The target is the bacterial CRISPR-associated endoribonuclease Cas2.

Target sequence: MLLVAYDISNNKLRTKFAKFLEKFGGRLQYSVFEITNSKRVLDIVLAEIEGEFADRFAQTDSIIIFNMSKQCKMTKFGYAKNSDEDLIII

Starting antibody Fv, numbered sequentially along each chain: VH: QVQLVQSGAEVKKPGSSVKVSCKASGGTLSSFFVSWVRQAPGQGLEYLGYIFPLFGHTNYNEKFKGRVTITADKSTSTAYMELSSLRSEDTAVYYCARELYSKEDGIITFDVWGQGTMVTVSS VL: DVVMTQSPLSLPVTLGQPASISCRSSQSLVNTQGNSYLNWFQQRPGQSPRRLIYKASNLDSGVPDRFSGSGSGTDFTLKISRVEAEDVGVYYCMQSLHDPETFGQGTKLEIK

Structure prediction before any mutation:
Amino acid sequence: MLLVAYDISNNKLRTKFAKFLEKFGGRLQYSVFEITNSKRVLDIVLAEIEGEFADRFAQTDSIIIFNMSKQCKMTKFGYAKNSDEDLIII
Amino acid sequence: QVQLVQSGAEVKKPGSSVKVSCKASGGTLSSFFVSWVRQAPGQGLEYLGYIFPLFGHTNYNEKFKGRVTITADKSTSTAYMELSSLRSEDTAVYYCARELYSKEDGIITFDVWGQGTMVTVSS
Amino acid sequence: DVVMTQSPLSLPVTLGQPASISCRSSQSLVNTQGNSYLNWFQQRPGQSPRRLIYKASNLDSGVPDRFSGSGSGTDFTLKISRVEAEDVGVYYCMQSLHDPETFGQGTKLEIK
């Protein structure tokens, strides 16, 4: 899987980026997405970041993409059944 | 409108290599993926791999990995496919085709094709 | 690799009659947004393939509306409502969700 974590200060830019990522996967947390693990999807995401987002970053903004192996284990805490946008319980 | 124009037919001996070119016009090569597909005489279509020229990233069908090399030259708007260690079974028409991402339609696959390049492998 | 199986492989049709081509995939072609990444191509004799349909049911620009696509997941159908002489050729389904992209065997449409 591809895990995309971001810290984007501008609300408009952050919303635009989240909407883009939703085309390829689902939100795990406010600023963390799990997206389709294919080389094509990764290249599309990198191209969009470079073309539409990176030049508009504030000094504190970042995007990190983790290419996780099939053996990656994810452990989740919380009661968020599908409220996927606003509830993380430890 | 994007057009893909390929190099001419080739006759090769077994064990040699062939390099087919695919020139893009009416658009920017770095704005889309260039994929390669072949068709042996009287047979179906077989995917070889792609290049994304913006980053120079490639992905190959595992069946051909080790024999196929796909490259691009952004300055000439031309992609290349090289197949090495040729065998008679590699006799086919080789096509390039584009793939791109559209905000409206998502991933658009093979909406434009080159005219094809016949590669004949014989002794 | 995802196996794409077309049926029939040979399709003789009378002019003006409907035609139907089936395509089945060995894996689901549905992405996280609910779209099925199944494409249909037409190859007329001596020509490069031409895309007819993308994402299972979307008709490509310039393709006559007598062509339609349906299905989702693993089972897909290309239909021609009234076959014309210009429809002669080989039709391929292709999945574009999984690496590597894979084609069906082709269906040769002929006028009887």
């Amino acid at each position: 899987m591809l895990l995309v974590a971001y810290d984007i200060s501008n609300n408009k830019l952050r919303t635009k980026f989240a909407k883009f990522l939703e085309k390829f996967g689902g939100r795990l947390q406010y600023s963390v997405f799990e997206i389709t693990n294919s080389k094509r999807v990764l290249d599309i995401v990198l191209a969009e970041i470079e073309g539409e987002f990176a030049d508009r970053f504030a000094q504190t903004d970042s995007i990190i993409i983790f290419n996780m192996s099939k053996q990656c284990k994810m452990t989740k805490f919380g009661y968020a059944k599908n409220s996927d946008e606003d509830l993380i319980i430890i | 409108q994007v057009q893909l124009v390929q190099s001419g037919a080739e006759v090769k001996k077994p064990g040699s290599s062939v390099k087919v070119s695919c020139k893009a016009s009416g658009g920017t090569l770095s704005s889309f993926f260039v994929s390669w597909v072949r068709q042996a005489p009287g047979q179906g279509l077989e995917y070889l791999g792609y290049i994304f020229p913006l980053f120079g990233h490639t992905n190959y069908n595992e069946k051909f990995k080790g024999r196929v090399t796909i490259t691009a030259d952004k300055s000439t708007s031309t992609a290349y496919m090289e197949l090495s260690s040729l065998r008679s079974e590699d006799t086919a028409v080789y096509y390039c085709a584009r793939e791109l991402y559209s905000k409206e339609d998502g991933i658009i696959t093979f909406d434009v094709w080159g005219q094809g390049t016949m590669v004949t492998v014989s002794s | 690799d995802v196996v794409m199986t077309q049926s029939p492989l040979s399709l003789p049709v009378t002019l003006g009659q409907p035609a139907s081509i089936s395509c089945r995939s060995s894996q689901s072609l549905v992405n996280t947004q609910g779209n099925s990444y199944l494409n249909w191509f037409q190859q007329r004799p001596g020509q490069s393939p031409r895309r007819l349909i993308y994402k299972a049911s979307n008709l490509d620009s310039g393709v006559p509306d007598r062509f339609s696509g349906s299905g989702s997941g693993t089972d897909f159908t290309l239909k021609i409502s009234r076959v014309e002489a210009e429809d002669v050729g080989v039709y391929y389904c292709m999945q574009s969700l999984h690496d590597p992209e894979t084609f069906g065997q082709g269906t040769k449409l002929e006028i009887k």

All structures and binding effects here are computed predictions, not measurements.

## Mutant 1

Were the binder to carry heavy-chain p.Tyr50Asn and p.Glu99Ala, how would it fare against the reference (the best design so far, initially the starting antibody)?

Prediction: Likely worse. Both positions lose hold of target Arg40, giving up a backbone hydrogen bond from the tyrosine, a salt bridge from the glutamate and packing from each. The shorter, neutral replacements apparently cannot reach it.

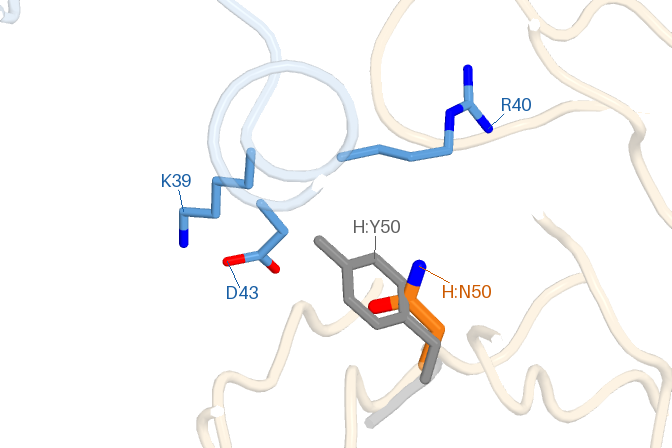
Heavy-chain p.Tyr50Asn near target Arg40, with the old side chain gray, the new orange and target residues blue. These views use one predicted model apiece and draw its polar contacts as dashes; the text counts only contacts that most of the models share.

## Mutant 2

Compared with the reference, do heavy-chain p.Tyr50Pro and p.Phe52Leu improve binding?

Prediction: No, binding declines sharply. The original rings rest against target Arg40, Asp43 and Ala47. Proline may distort the supporting backbone, but the mutant cannot be placed reliably on Cas2.

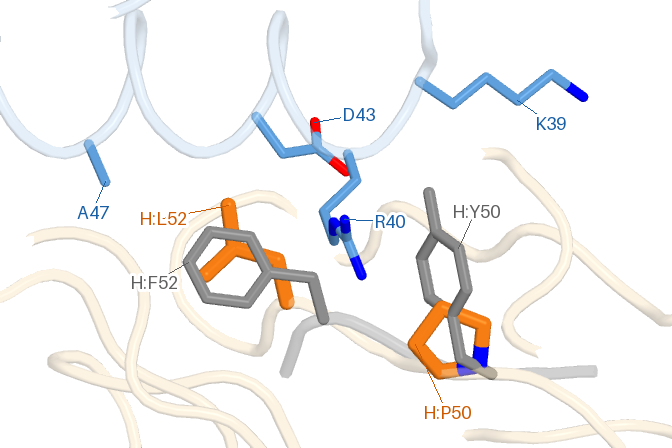
Heavy-chain p.Tyr50Pro and p.Phe52Leu near target Arg40, Asp43 and Ala47.

## Mutant 3

Suppose heavy-chain p.Phe52Pro and p.Phe55Met were present. Would this be a poorer binder?

Prediction: Yes, a far poorer one. The mutations remove two rings covering target Asp43, Leu46 and Ala47. Losing that helix packing may be responsible, although the new arrangement is uncertain.

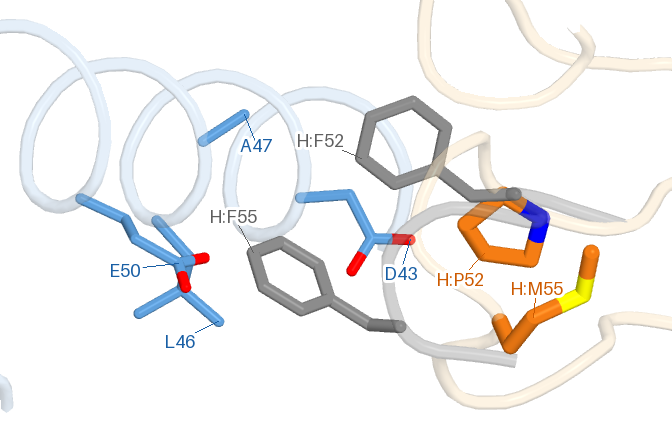
Heavy-chain p.Phe52Pro and p.Phe55Met overlaid on the reference pose, near target Asp43, Leu46 and Ala47.

## Mutant 4

Is heavy-chain p.Phe52Ile with light-chain p.Gln33His affinity-enhancing, affinity-reducing or affinity-neutral?

Prediction: Strongly affinity-reducing. In the reference, the phenylalanine meets target Asp43 and Ala47, while the glutamine hydrogen-bonds to the target's Glu22 backbone and touches its Lys23. No dependable complex emerges, and either mutation could be responsible.

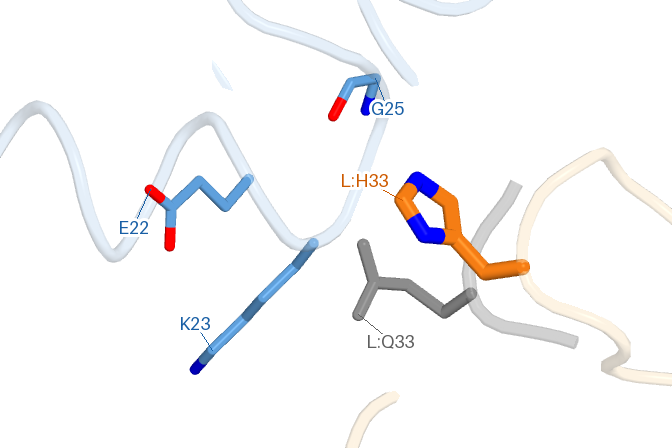
Light-chain p.Gln33His overlaid on the reference pose, near target Glu22 and Lys23.

## Mutant 5

How would a binder carrying heavy-chain p.Phe52His and p.His57Met fare against the reference?

Prediction: Likely on par, so the reference stays. Heavy-chain His52 keeps contact with target Ala47 but not Asp43. The methionine gives up a hydrogen bond to target Asp43 yet lies across Asp43, Leu46 and Ala47, possibly compensating for the smaller ring.

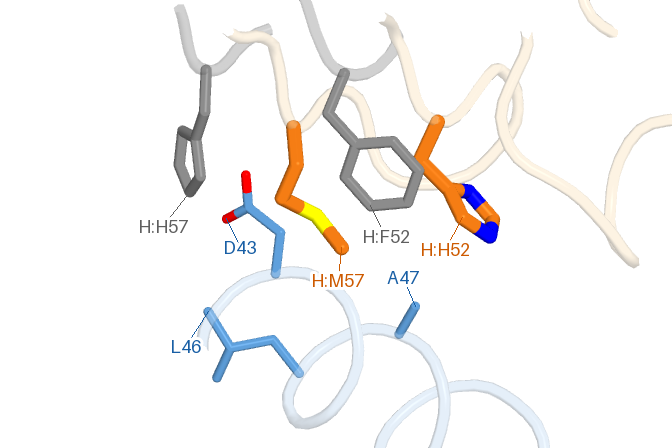
Heavy-chain p.Phe52His and p.His57Met near target Asp43, Leu46 and Ala47.

## Mutant 6

Does the version with heavy-chain p.Tyr101Leu and light-chain p.Thr32Val bind better than the reference?

Prediction: No, it binds far worse. The tyrosine nestles against target Phe20, Phe24 and Ile44 and hydrogen-bonds to Lys23, while the threonine bonds to the target's Gly25 backbone. Neither new side chain can hydrogen-bond, which may matter, though their placement is unresolved.

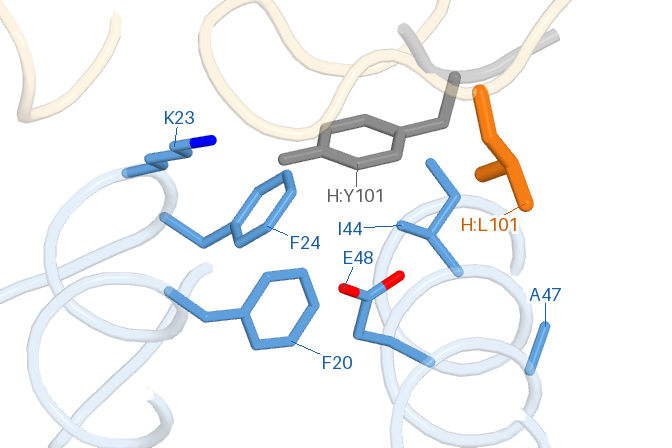
Heavy-chain p.Tyr101Leu overlaid on the reference pose, near target Phe20, Lys23, Phe24 and Ile44.

## Mutant 7

Suppose heavy-chain p.Ser31Arg and light-chain p.Glu101Tyr were present. Would binding suffer?

Prediction: No, it would improve, and this mutant becomes the reference. Where serine makes no lasting contact, the longer arginine reaches the target's Ala47 backbone and forms a salt bridge with its Glu50. The tyrosine replaces a salt bridge to target Arg40 with a hydrogen bond and retains packing. Either change could supply the gain.

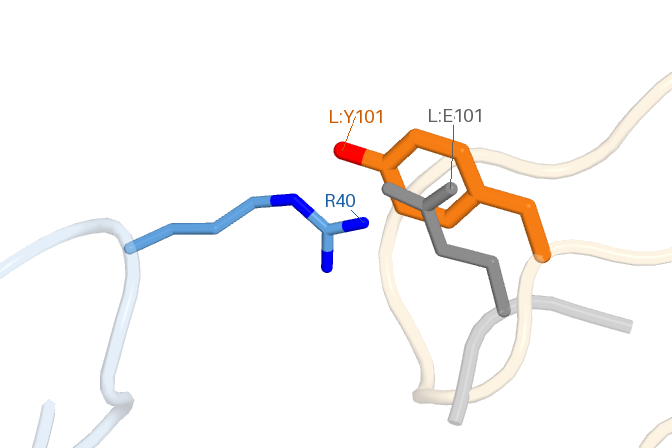
Light-chain p.Glu101Tyr beside target Arg40.

## Mutant 8

How would you categorise heavy-chain p.Tyr101Ser with light-chain p.Thr32Val: affinity-enhancing, affinity-reducing or affinity-neutral?

Prediction: Affinity-reducing. Serine still hydrogen-bonds to target Lys23 and touches Ile44, but loses Phe20 and Phe24, suggesting that a hydroxyl cannot substitute for the ring. The valine, like the threonine in this reference, only grazes Cas2.

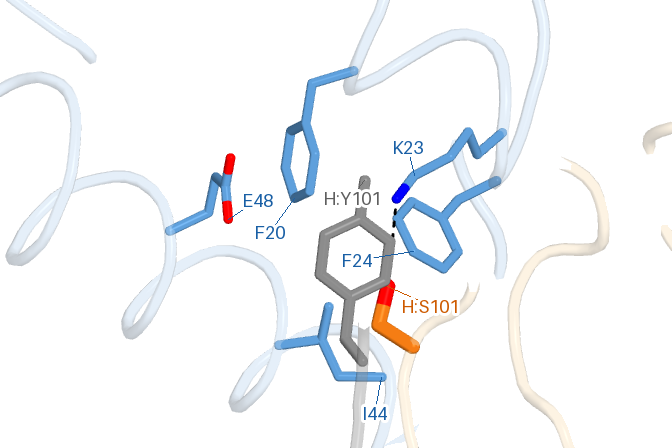
Heavy-chain p.Tyr101Ser near target Phe20, Lys23, Phe24 and Ile44.

## Mutant 9

Were the binder to carry heavy-chain p.Tyr50Glu and p.Phe52Tyr, how would it compare with the reference?

Prediction: Likely worse. The glutamate keeps the packing against target Arg40 and adds a salt bridge, while the new tyrosine preserves contact with target Asp43 and Ala47. These contacts do not explain the decline.

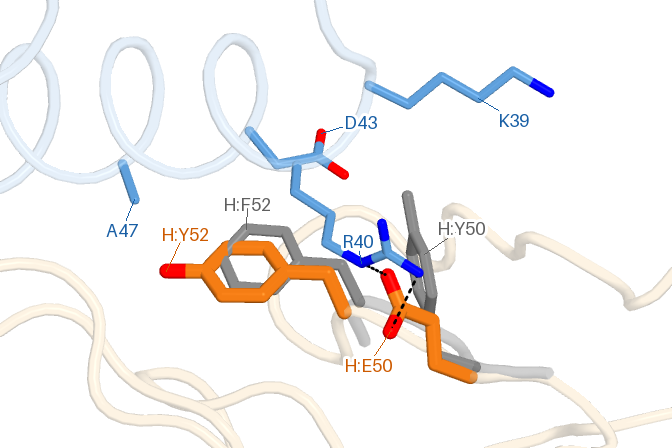
Heavy-chain p.Tyr50Glu and p.Phe52Tyr near target Arg40, Asp43 and Ala47.

## Mutant 10

Do heavy-chain p.Phe33Trp and p.Tyr101Leu improve on the reference's binding?

Prediction: No, binding falls steeply, with no trustworthy pose. Heavy-chain Phe33 sits against target Arg40, Asp43 and Ile44, where tryptophan may be too bulky. Leucine also removes the ring facing target Phe20 and Phe24.

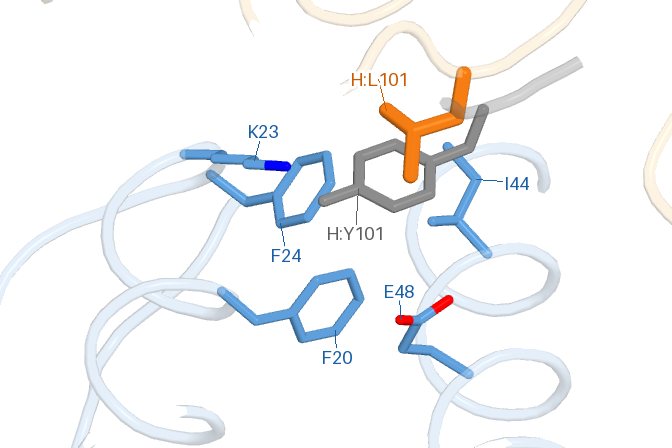
Heavy-chain p.Tyr101Leu near target Phe20, Phe24 and Ile44.

## Mutant 11

Suppose heavy-chain p.Phe52His accompanied light-chain p.Gln33Lys. Would the binder be poorer?

Prediction: Yes, much poorer. Histidine again loses target Asp43. Lysine bonds to the backbone of target Glu22 and Gly25 but loses glutamine's packing against target Lys23, perhaps through charge repulsion. Mutant 5 tolerates the same histidine, which casts suspicion on the lysine, although the backgrounds differ.

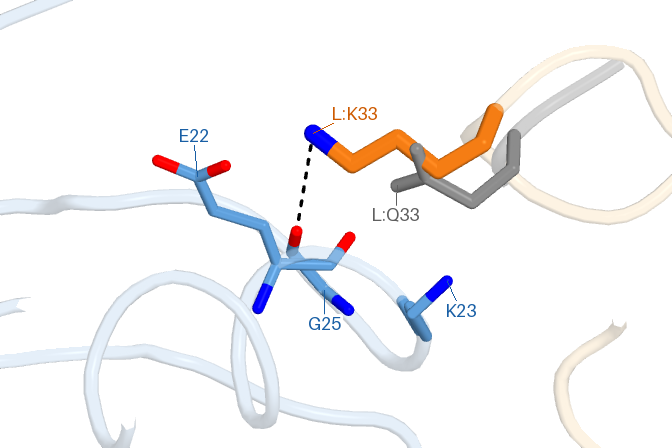
Light-chain p.Gln33Lys near target Glu22, Lys23 and Gly25.

## Mutant 12

Does heavy-chain p.Tyr101Glu with light-chain p.Thr32Glu count as affinity-enhancing, affinity-reducing or affinity-neutral?

Prediction: Strongly affinity-reducing. The threonine only skims Cas2, but the tyrosine covers target Phe20, Phe24 and Ile44, a hydrophobic patch probably ill-suited to a carboxylate. The mutant's own contacts are too uncertain to interpret.

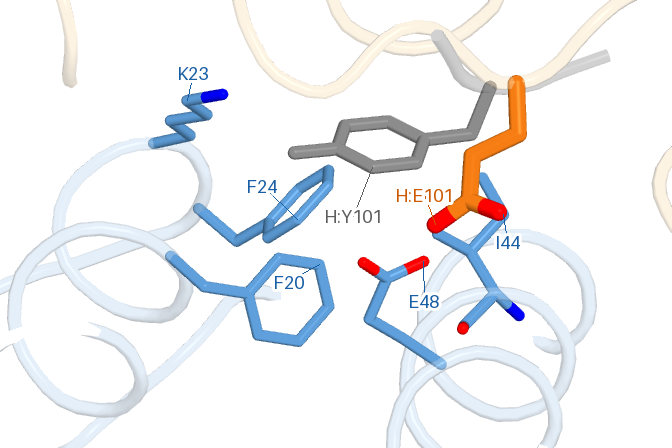
Heavy-chain p.Tyr101Glu overlaid on the reference pose, near target Phe20, Phe24 and Ile44.

## Mutant 13

With heavy-chain p.His57Ser and p.Lys103Glu, how would the binder fare against the reference?

Prediction: Likely on par, and neither mutation is kept. Serine preserves the hydrogen bond to target Asp43. The charge reversal retains a backbone bond to target Lys23 while removing both a repulsion from its Lys16 and a salt bridge with its Glu52, effects that may cancel.

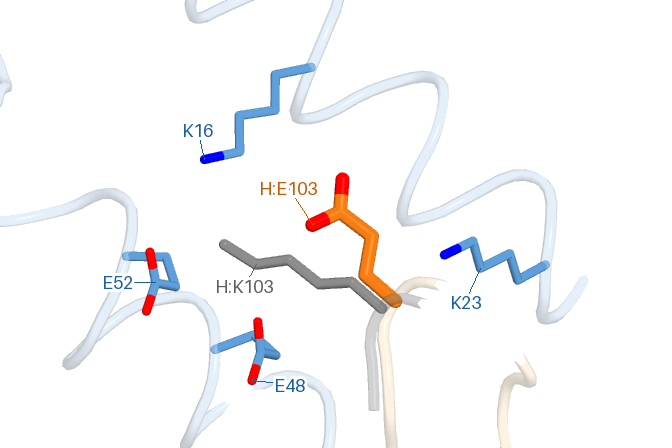
Heavy-chain p.Lys103Glu near target Lys16, Lys23 and Glu52.

## Mutant 14

Relative to the reference, is binding improved by heavy-chain p.Arg31Ser and p.Glu99Ile?

Prediction: No, it declines greatly. The mutations remove the charged partners of target Glu50 and Arg40, respectively. Losing these salt bridges is a plausible cause, though no reliable structure confirms it.

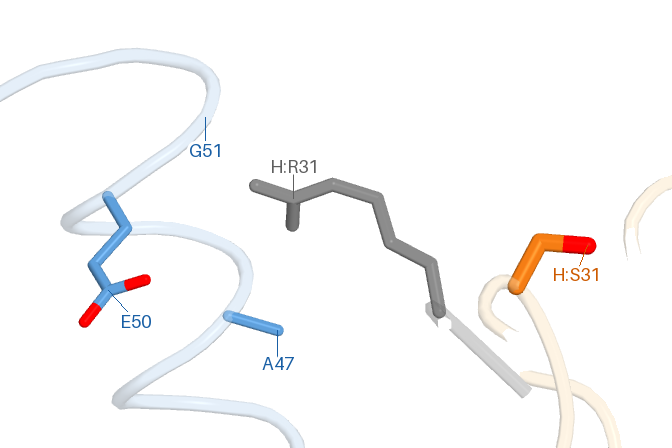
Heavy-chain p.Arg31Ser near target Ala47 and Glu50.

## Mutant 15

Suppose the binder had heavy-chain p.Ile107Val and light-chain p.Tyr101Ile. Would it bind more poorly?

Prediction: Yes, far more poorly. The shorter valine loses target Phe24 and Ile44. The new isoleucine still touches target Arg40 but lacks tyrosine's hydrogen bond. Both losses may contribute.

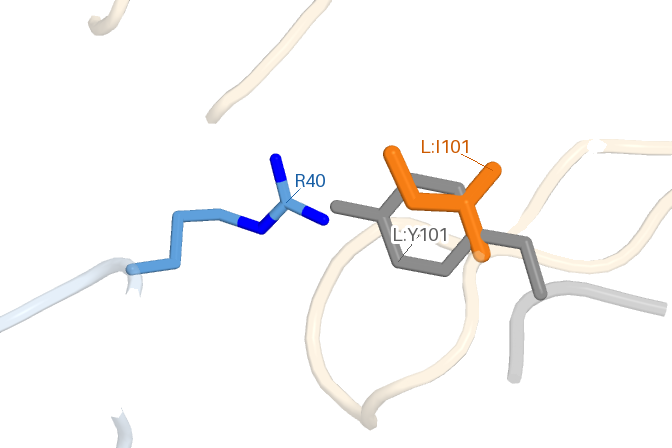
Light-chain p.Tyr101Ile beside target Arg40.

## Mutant 16

Which describes heavy-chain p.Arg31Val plus p.Phe55Leu: affinity-enhancing, affinity-reducing or affinity-neutral?

Prediction: Affinity-reducing. Valine forfeits arginine's bonds to target Ala47 and Glu50, while leucine shifts the packing from target Leu46 and Ala47 to Asp43 and Leu46. The grip around target Ala47 probably loosens.

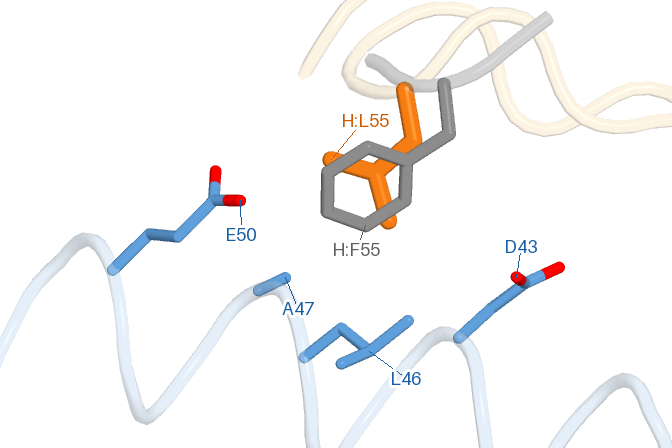
Heavy-chain p.Phe55Leu near target Asp43, Leu46 and Ala47.

## Mutant 17

Were the binder to carry heavy-chain p.Leu54Ile and p.Phe110Ile, how would it fare against the reference?

Prediction: Likely better, and both mutations carry forward. Heavy-chain Ile54 touches target Ala47 more lightly than leucine does, and heavy-chain position 110 has no stable contact before or after. The benefit may be indirect: heavy-chain Phe52, Phe55 and Ile108 gain packing against target Ile44, Glu50 and Arg40, respectively, although heavy-chain Tyr101 loses target Phe20 and Lys23.

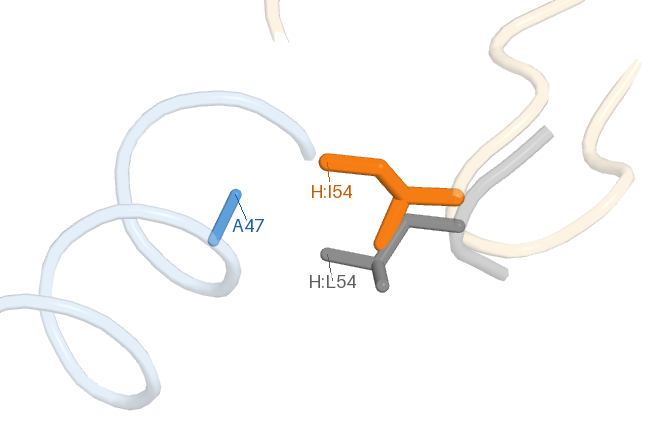
Heavy-chain p.Leu54Ile beside target Ala47.

## Mutant 18

Compared with the reference, do heavy-chain p.Leu29Ser and light-chain p.Tyr37Leu improve binding?

Prediction: Yes, binding improves, making this the reference. Neither position contacts Cas2 consistently before or after, so direct contacts offer no explanation. A change in loop shape is one possibility.

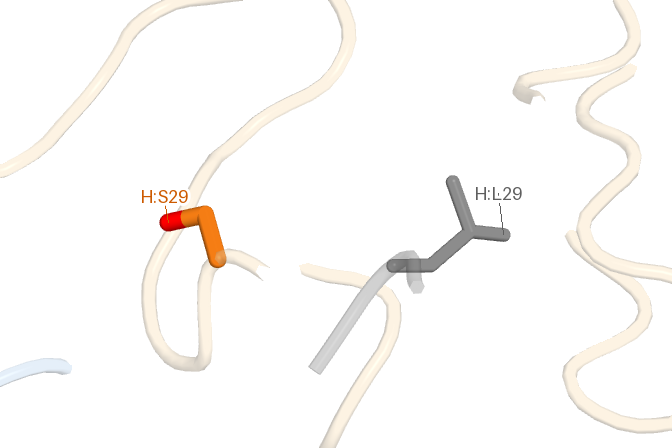
Heavy-chain p.Leu29Ser, with the previous binder overlaid on the new pose and no target residue close enough to draw.

## What Cas2 wants from a binder

Mutant 18 is the best design overall, predicted to bind far better than the start. It carries heavy-chain p.Leu29Ser, p.Ser31Arg, p.Leu54Ile and p.Phe110Ile, with light-chain p.Tyr37Leu and p.Glu101Tyr.

Final sequence: VH: QVQLVQSGAEVKKPGSSVKVSCKASGGTSSRFFVSWVRQAPGQGLEYLGYIFPIFGHTNYNEKFKGRVTITADKSTSTAYMELSSLRSEDTAVYYCARELYSKEDGIITIDVWGQGTMVTVSS VL: DVVMTQSPLSLPVTLGQPASISCRSSQSLVNTQGNSLLNWFQQRPGQSPRRLIYKASNLDSGVPDRFSGSGSGTDFTLKISRVEAEDVGVYYCMQSLHDPYTFGQGTKLEIK

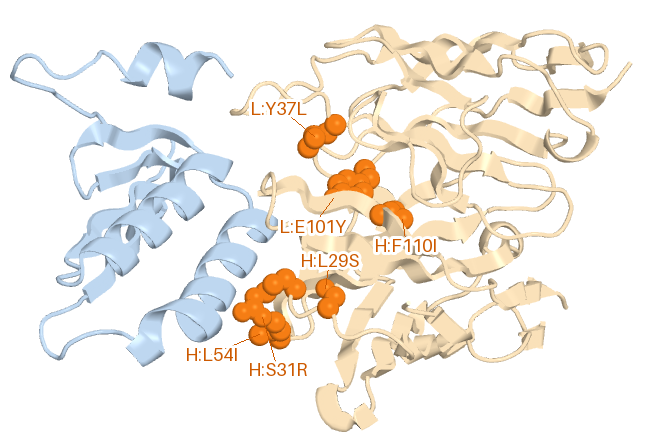
The final complex, with Cas2 pale blue, the binder pale orange and side chains differing from the start as orange spheres.

The predictions favor surrounding target Arg40 with acids and tyrosines. Heavy-chain Glu99 and light-chain Asp99 supply salt bridges, heavy-chain Tyr47 and light-chain Tyr101 hydrogen bonds, and heavy-chain Tyr50 packing.

Along the target helix from Arg40 to Glu50, they favor aromatic rings at heavy-chain positions 33, 52 and 55. Arginine suits heavy-chain position 31, where it bonds to the target's Ala47 backbone and pairs with a target glutamate, Glu48 in the final model. Heavy-chain Tyr101 covers target Phe24 and Ile44, and neutral light-chain Gln33 rests against target Lys23. Heavy-chain positions 57 and 103 appear more permissive.

Because the mutations come in pairs, individual preferences remain inferences. Still, the predictions argue against proline at heavy-chain positions 50 and 52, removing the rings at heavy-chain positions 50, 52 and 101, and neutralising heavy-chain Arg31 or Glu99.